Interviewer: The target is large ribosomal subunit protein bL25 from Paenibacillus.

Its sequence is: MTSKRSSVQLEAEVRNEFTRASRRTIRENGGVPAVVYGAGIESIPVTVDLKEAAKLFYKGRSESFKLNIQGSESLPVLIKDVQQRAGKVVHVDFLHISMNKPVRVTIPVSYQGEAVGTKNGGTLQTQVTELEVEGLPGDLPSSIEADISALDVGDKLTVGDLQIPEKITLHAEDEEVLASVIVPRLVEDTEPQEETGEEDAEAGSDSAEEEPQE

The starting minibinder is: DEDFREMMRDFMRKFNQLSEEDQREFIREFRRAIGGEYDEEEMIIILWFVLEDFMKRLRRRYRRQQ

The two are predicted to dock like this:
Amino acid sequence: MTSKRSSVQLEAEVRNEFTRASRRTIRENGGVPAVVYGAGIESIPVTVDLKEAAKLFYKGRSESFKLNIQGSESLPVLIKDVQQRAGKVVHVDFLHISMNKPVRVTIPVSYQGEAVGTKNGGTLQTQVTELEVEGLPGDLPSSIEADISALDVGDKLTVGDLQIPEKITLHAEDEEVLASVIVPRLVEDTEPQEETGEEDAEAGSDSAEEEPQE
Amino acid sequence: DEDFREMMRDFMRKFNQLSEEDQREFIREFRRAIGGEYDEEEMIIILWFVLEDFMKRLRRRYRRQQ
Repeated sequence: MTSKRSSVQLEAEVRNEFTRASRRTIRENGGVPAVVYGAGIESIPVTVDLKEAAKLFYKGRSESFKLNIQGSESLPVLIKDVQQRAGKVVHVDFLHISMNKPVRVTIPVSYQGEAVGTKNGGTLQTQVTELEVEGLPGDLPSSIEADISALDVGDKLTVGDLQIPEKITLHAEDEEVLASVIVPRLVEDTEPQEETGEEDAEAGSDSAEEEPQE
Repeated sequence: DEDFREMMRDFMRKFNQLSEEDQREFIREFRRAIGGEYDEEEMIIILWFVLEDFMKRLRRRYRRQQ
């Protein structure tokens, strides 16, 4: 009995022209110039469809998929890098992987909860948006969760405070600050009745309370 | 397409977390970035990346204020 499910796949075509004009033409036709590289292969310049590739961009760098290169075998890859200018994708790097070899990727930090310090006049500052991790492709999480609920004014959350899956390694110093709660700065030469603390919840709060909608 | 709906939901969640001032600044930047006709799915891709860049720049600003 064949029980294999279709895995996520992306079609690619080998590129034979590497001029700026050819890359522009690719993009004008709805494609994206790209390259595949990694252990065990020479670099393969390819083109992929933008809309098909975009279905993979927002899932992050931890999601592996098959890259089907026309005239070649499919390669298991991760998205290594996406180059864009003003929201327009310029180039993509794919990293050829082995499920038995660790890879080094950057994944987002997901800050969870509401810091108690923001209710006490503080402002949450998130200083790190992504962390570099290393692990087997199948072990990589889609995000690193960081609980900020207990942060009060003057508190910091560091890398050493994180709960990390056992099979992955962070490439960051334990002392690196991820988030902190600070008192907003005062406006020096204005009215003595500054309301800085009272405005701390205004930043983006109206929108942050909405659930994701379809 | 379901993937583009998920991408749009992710964008809206992040955008809605911004202050009104930051939302207005984002809209100005997005309007400057857009230069041509794009279908709905292409627009979602552009929105998503412009927001990611915008948020990275905001975080750098906040770090400098420390």

Designer: Every structure and effect here comes from comparing computed predictions, with nothing measured.

Interviewer: What does E41L, in the binder's third helix, do?

Designer: Predicted binding is far weaker. E41 lies against target K51 and forms a salt bridge with it. Leucine has no charge to pair with the lysine, which may be why the variant cannot be placed reliably on the target. The starting design remains the parent, the best design so far.

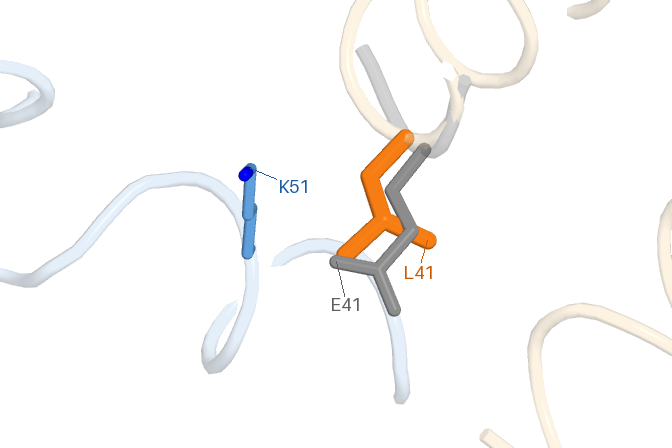
E41L on the parent's pose near target K51, with the old side chain gray, the new one orange and target residues blue. Throughout, dashed lines are the polar contacts of just the one model drawn; the text follows the consensus of the predictions, so the two can differ.

Interviewer: What about D39Y, in the loop just before that helix?

Designer: The modelled interaction gets much weaker. D39 also forms a salt bridge with target K51, and with a bulky, neutral tyrosine there the binder's placement becomes uncertain. That lysine seems to favor having both acidic partners, so aspartate stays.

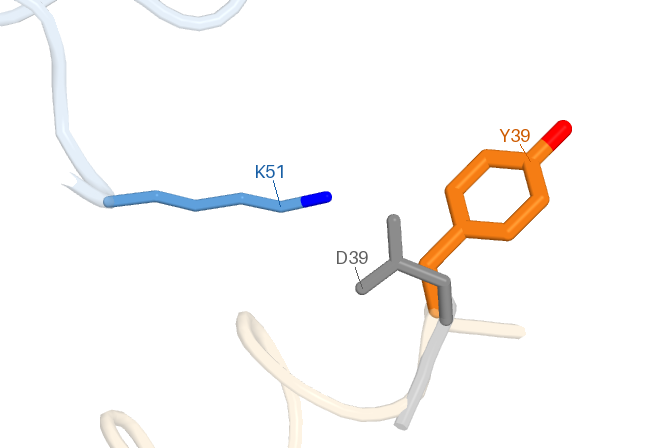
D39Y laid onto the parent's pose, beside target K51.

Interviewer: And Q66S, at the binder's C-terminus?

Designer: Predicted binding is about the same. Q66 only grazes target Q125, and the shorter serine makes no lasting contact. The pose shifts, but there was apparently little to lose here. The swap is not kept.

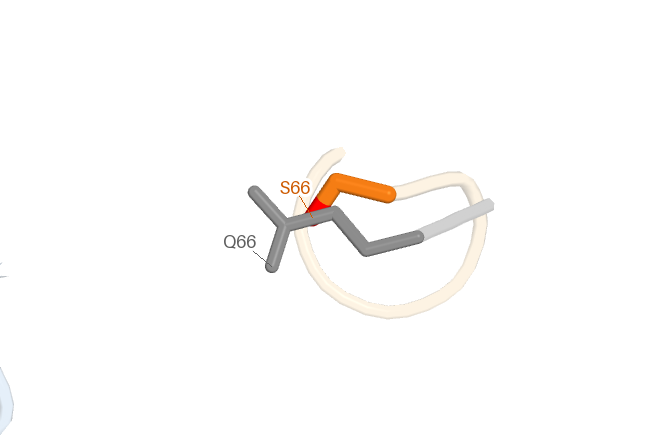
Q66S, with the parent laid onto the variant's pose.

Interviewer: How does F4Q, in the first helix, fare?

Designer: It is computed to be strongly unfavorable. The F4 ring rests against target K51 and K55, and the variant has no dependable pose. Lysine has a long hydrocarbon stem beneath its charged tip, and a ring probably covers those stems better than polar glutamine can. F4 stays.

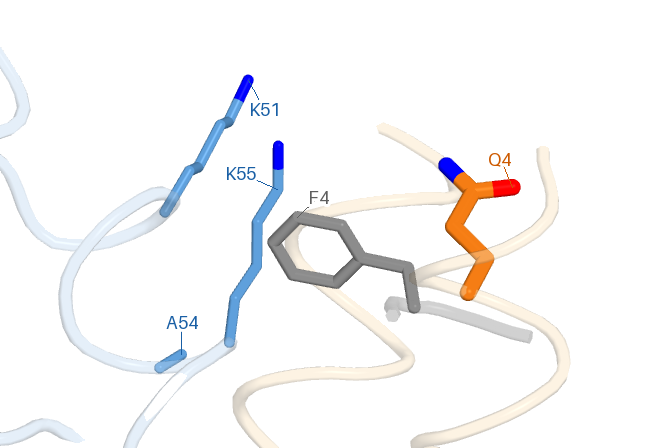
F4Q with target K51, A54 and K55.

Interviewer: Suppose D1W at the N-terminus is paired with W48L in the third helix.

Designer: The predicted effect is large and negative. In the parent, D1 forms a salt bridge with target K55 and W48 leans on target Y58. The variant gives up both an acidic side chain and a broad aromatic surface, and its position is unresolved. Either swap could be responsible, and neither is kept.

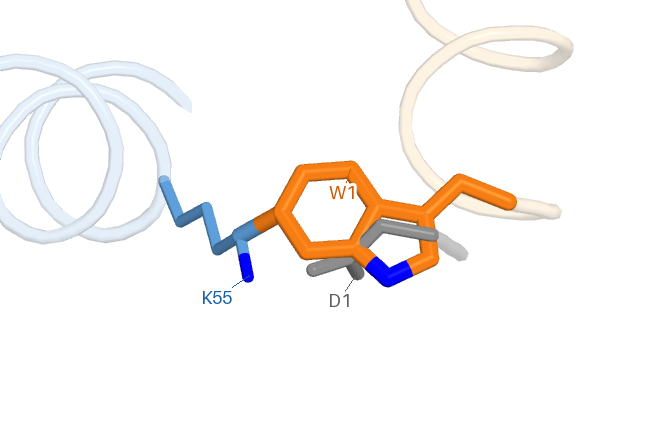
D1W beside target K55.

Interviewer: What happens with D1L alone?

Designer: Predicted binding is weaker. The leucine side chain cannot make the salt bridge to target K55, and again the pose is uncertain. This suggests the charge is useful in this parent, which keeps D1. It doesn't reveal how much W48L cost, because tryptophan and leucine may behave differently at position 1.

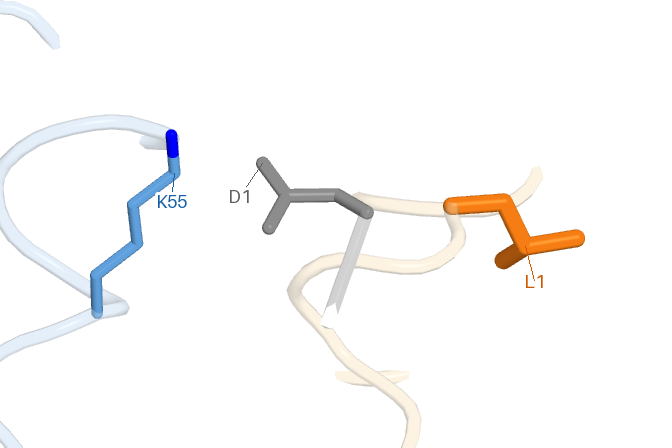
D1L laid onto the parent's pose, next to target K55.

Interviewer: What does E6Q do in the first helix?

Designer: The modelled interaction is essentially unchanged. E6 sits against target Y58 and hydrogen-bonds to it, while glutamine keeps only the packing. The pose also shifts, and binder Y62 loses contact with target Q125. That hydrogen bond looks dispensable, but with nothing gained, the parent stands.

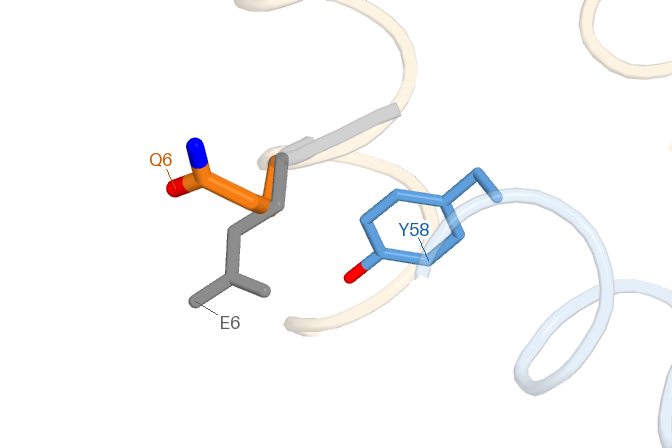
E6Q alongside target Y58.

Interviewer: And R59A, toward the end of the third helix?

Designer: Predicted binding is stronger. Arginine rests on target T129, whereas alanine meets target Q127 in a shifted pose. Elsewhere, binder Q17 gains a hydrogen bond to the backbone of target Y111, and binder K56 gains a salt bridge with target E130. Removing a long side chain plausibly lets the helix settle differently against this target loop. The variant becomes the parent.

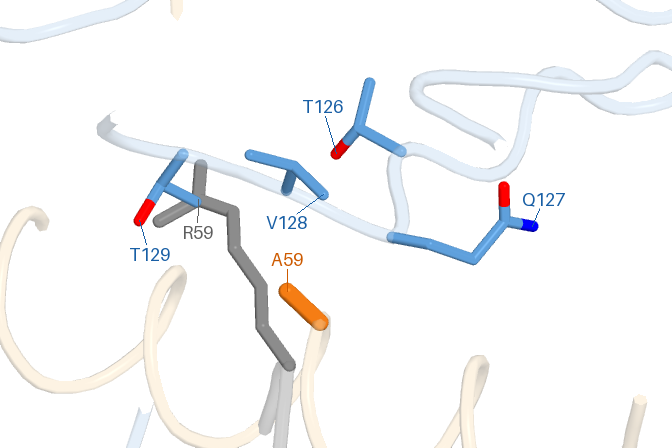
R59A with target T126, Q127, V128 and T129.

Interviewer: On that parent, what comes of F49H, midway along the same helix?

Designer: The swap is computed to be unfavorable. F49 sits among target F57, V82, Q84, G87 and V89. Histidine keeps most of these neighbors and adds a backbone hydrogen bond to Q84, but loses V82, while binder Q17 loses its bond to target Y111. A more polar ring probably suits this largely hydrophobic patch less well, and it is dropped.

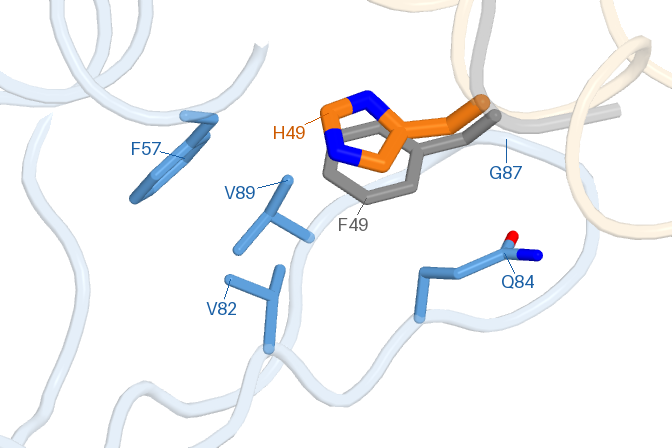
F49H among target F57, V82, Q84, G87 and V89.

Interviewer: What about I45Q, one helical turn earlier?

Designer: The modelled interaction gets far weaker. I45 nestles against L50, K51 and A54 on a target helix, and with glutamine no reliable pose emerges. A likely reason is the cost of burying a polar amide where a branched hydrocarbon fitted. Isoleucine stays.

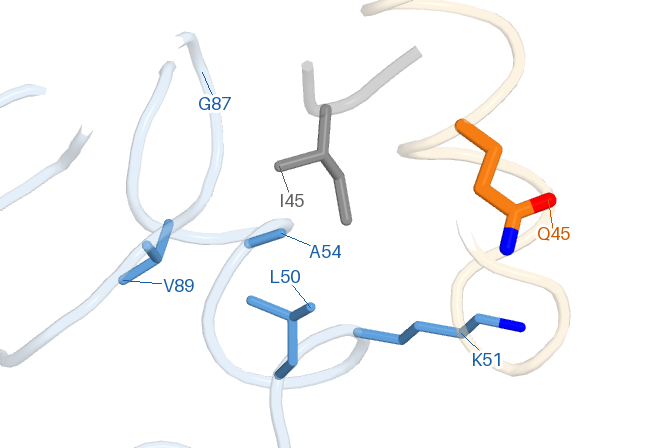
I45Q laid onto the parent's pose, with target L50, K51, A54, G87 and V89.

Interviewer: How do E6Y and Q66T do together?

Designer: Their predicted effect is neutral. Tyrosine lies against target Y58 as glutamate did, and threonine, like glutamine, only brushes target Q127. Binder D3 also picks up contact with target Y58, to no evident benefit. Neither swap is carried forward.

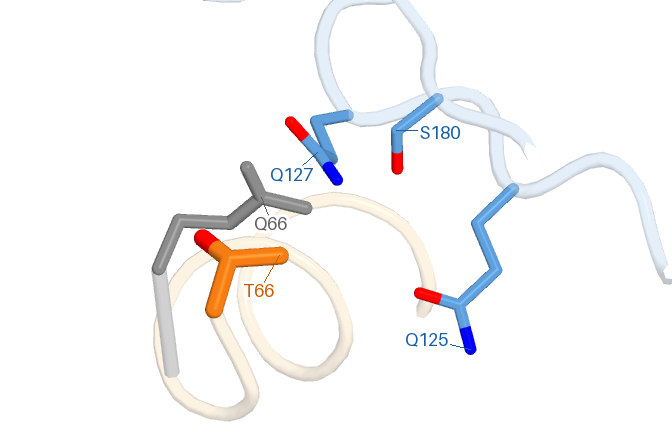
Q66T with target Q125, Q127 and S180.

Interviewer: And D22E, in the second helix?

Designer: The predicted effect is positive. Neither residue has a stable contact with the target, and the bond from binder Q17 to target Y111 disappears, so the contacts don't explain it. Glutamate generally suits helices better than aspartate, though that is only a possible reason. D22E joins R59A in the parent.

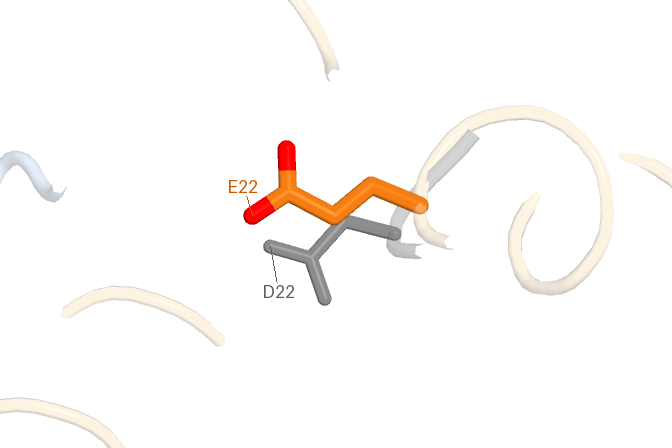
A close-up of D22E on the binder.

Interviewer: What follows from M55A with R63M, both in the third helix?

Designer: Predicted binding is much weaker. M55 only skims target T129, while R63 lies along target Q127 and hydrogen-bonds to its backbone. The variant cannot be positioned with any certainty. Methionine's side chain cannot donate that bond, which makes R63M a suspect, but the swaps aren't separated. Both are dropped.

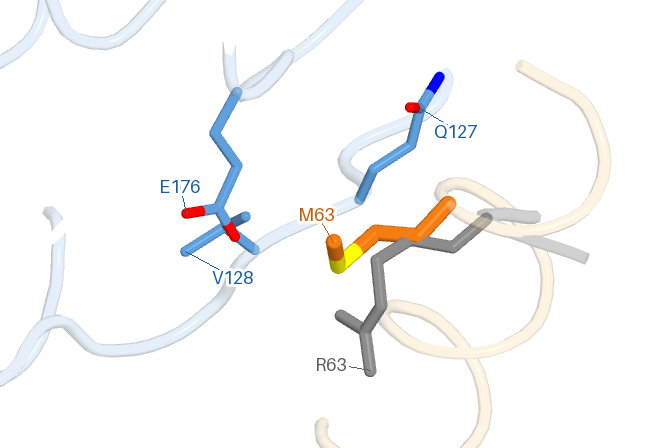
R63M laid onto the parent's pose, with target Q127, V128 and E176.

Interviewer: What about the neighboring swaps F49L and V50Y?

Designer: The modelled interaction gets stronger. Leucine keeps target F57 and G87, gives up packing with V82, Q84 and V89, and makes a backbone hydrogen bond to Q84. Tyrosine covers the target loop residues A86 and G87, which valine scarcely reached.

Elsewhere, binder M7 reaches target A54, binder W48 reaches target F57, and binder Q17 regains its bond to target Y111. Binder A33 and I45 lose target A86 and L50, respectively. Histidine at 49 also made the bond to Q84, so that alone is an unlikely explanation. Staying nonpolar at 49 while adding surface at 50 may be what helps, but the credit belongs to the pair, and both enter the parent.

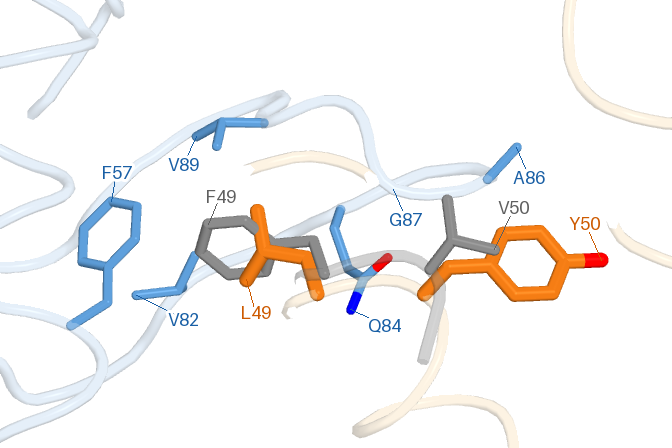
F49L and V50Y with target F57, V82, Q84, A86, G87 and V89.

Interviewer: How about E21H in the second helix, with G35Q in the loop after it?

Designer: Predicted binding hardly moves. Position 21 has no persistent target contact either way, and position 35 stays at the fringe of target K88. Neither new side chain seems to find a useful partner, so the parent is unchanged.

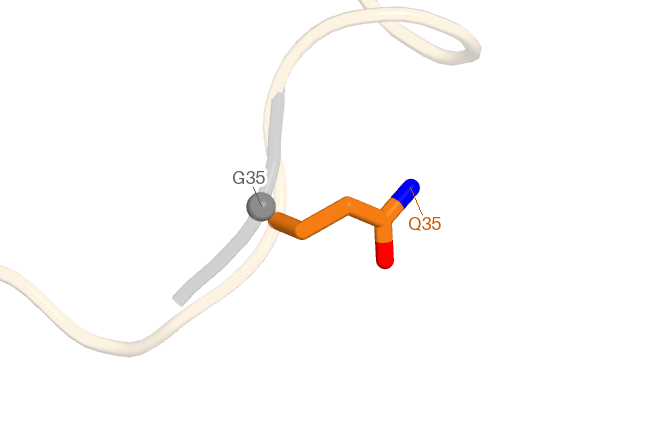
A close-up of G35Q on the binder.

Interviewer: What does Q66P do?

Designer: It is computed to be about neutral. Proline loses glutamine's faint contact with target Q127. Binder I46 gains contact with target K88, while binder M7 loses target A54. As with serine and threonine, the terminal residue appears to matter little, and the swap is left out.

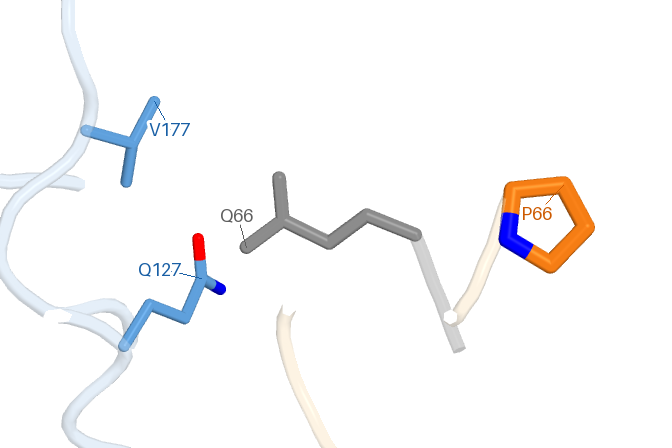
Q66P with target Q127 and V177.

Interviewer: And E41W together with A59F?

Designer: The predicted effect is strongly negative. Tryptophan removes the salt bridge to target K51, and phenylalanine puts bulk where alanine meets target Q127. No trustworthy pose results. Both lost charge and crowding would fit the earlier variants at these positions, but their shares are unknown. The parent keeps E41 and A59.

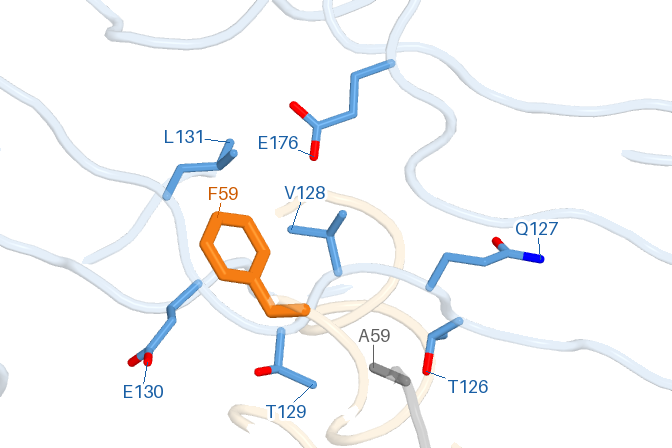
A59F laid onto the parent's pose, with target T126 through L131 and E176.

Interviewer: What is the effect of M7L, in the first helix?

Designer: The modelled interaction stays about level. Methionine sits against target A54 and Y58, which leucine only just reaches, and binder E6 loses its hydrogen bond to Y58. In exchange, binder D10 meets target Y58, binder L49 meets target Q84, and binder E52 forms a salt bridge with target R61. The gains and losses may cancel, and M7 stays.

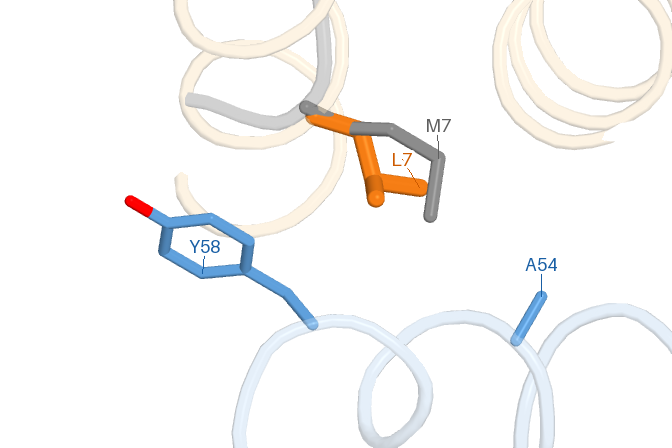
M7L with target A54 and Y58.

Interviewer: Which design is best overall?

Designer: The one carrying D22E, F49L, V50Y and R59A. Its predicted binding is far stronger than the starting design's, and its interface is modelled with confidence.

Its sequence is: DEDFREMMRDFMRKFNQLSEEEQREFIREFRRAIGGEYDEEEMIIILWLYLEDFMKRLARRYRRQQ

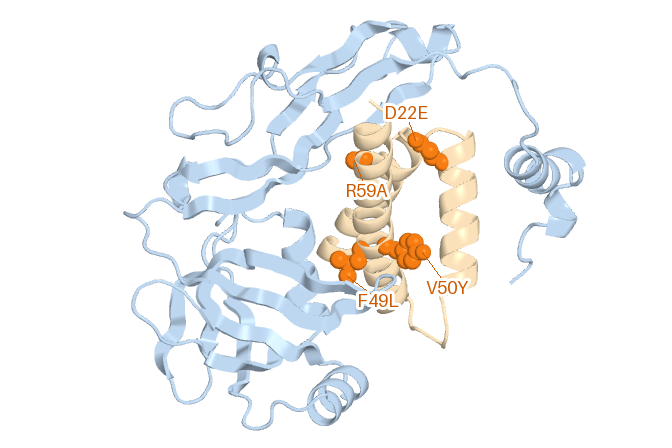
The final complex, with the target pale blue, the binder pale orange and side chains that differ from the start as orange spheres.

Interviewer: So what does this target want from a binder?

Designer: The predictions favor acidic and hydrophobic side chains working together around the target's helical lysines. Binder D39 and E41 pair with target K51, while binder F4 and I45 supply nonpolar surface beside it. Aspartate is also favored at binder position 1, although its salt bridge is absent from the final model.

Near target F57 and the A86–G87 loop, they favor nonpolar L49 combined with aromatic Y50 on the binder. Against target Q127, they prefer small alanine to arginine at binder position 59. Binder W48, M55 and R63 are prudent to keep, though each was changed only in a pair. Glutamate is preferred at binder position 22, for no reason visible in the contacts.

The predictions argue against removing the acids around target K51, or putting polar side chains at binder positions 4, 45 and 49. The swaps at binder positions 6, 7, 21, 35 and 66 make little computed difference, so those look like the more tolerant places.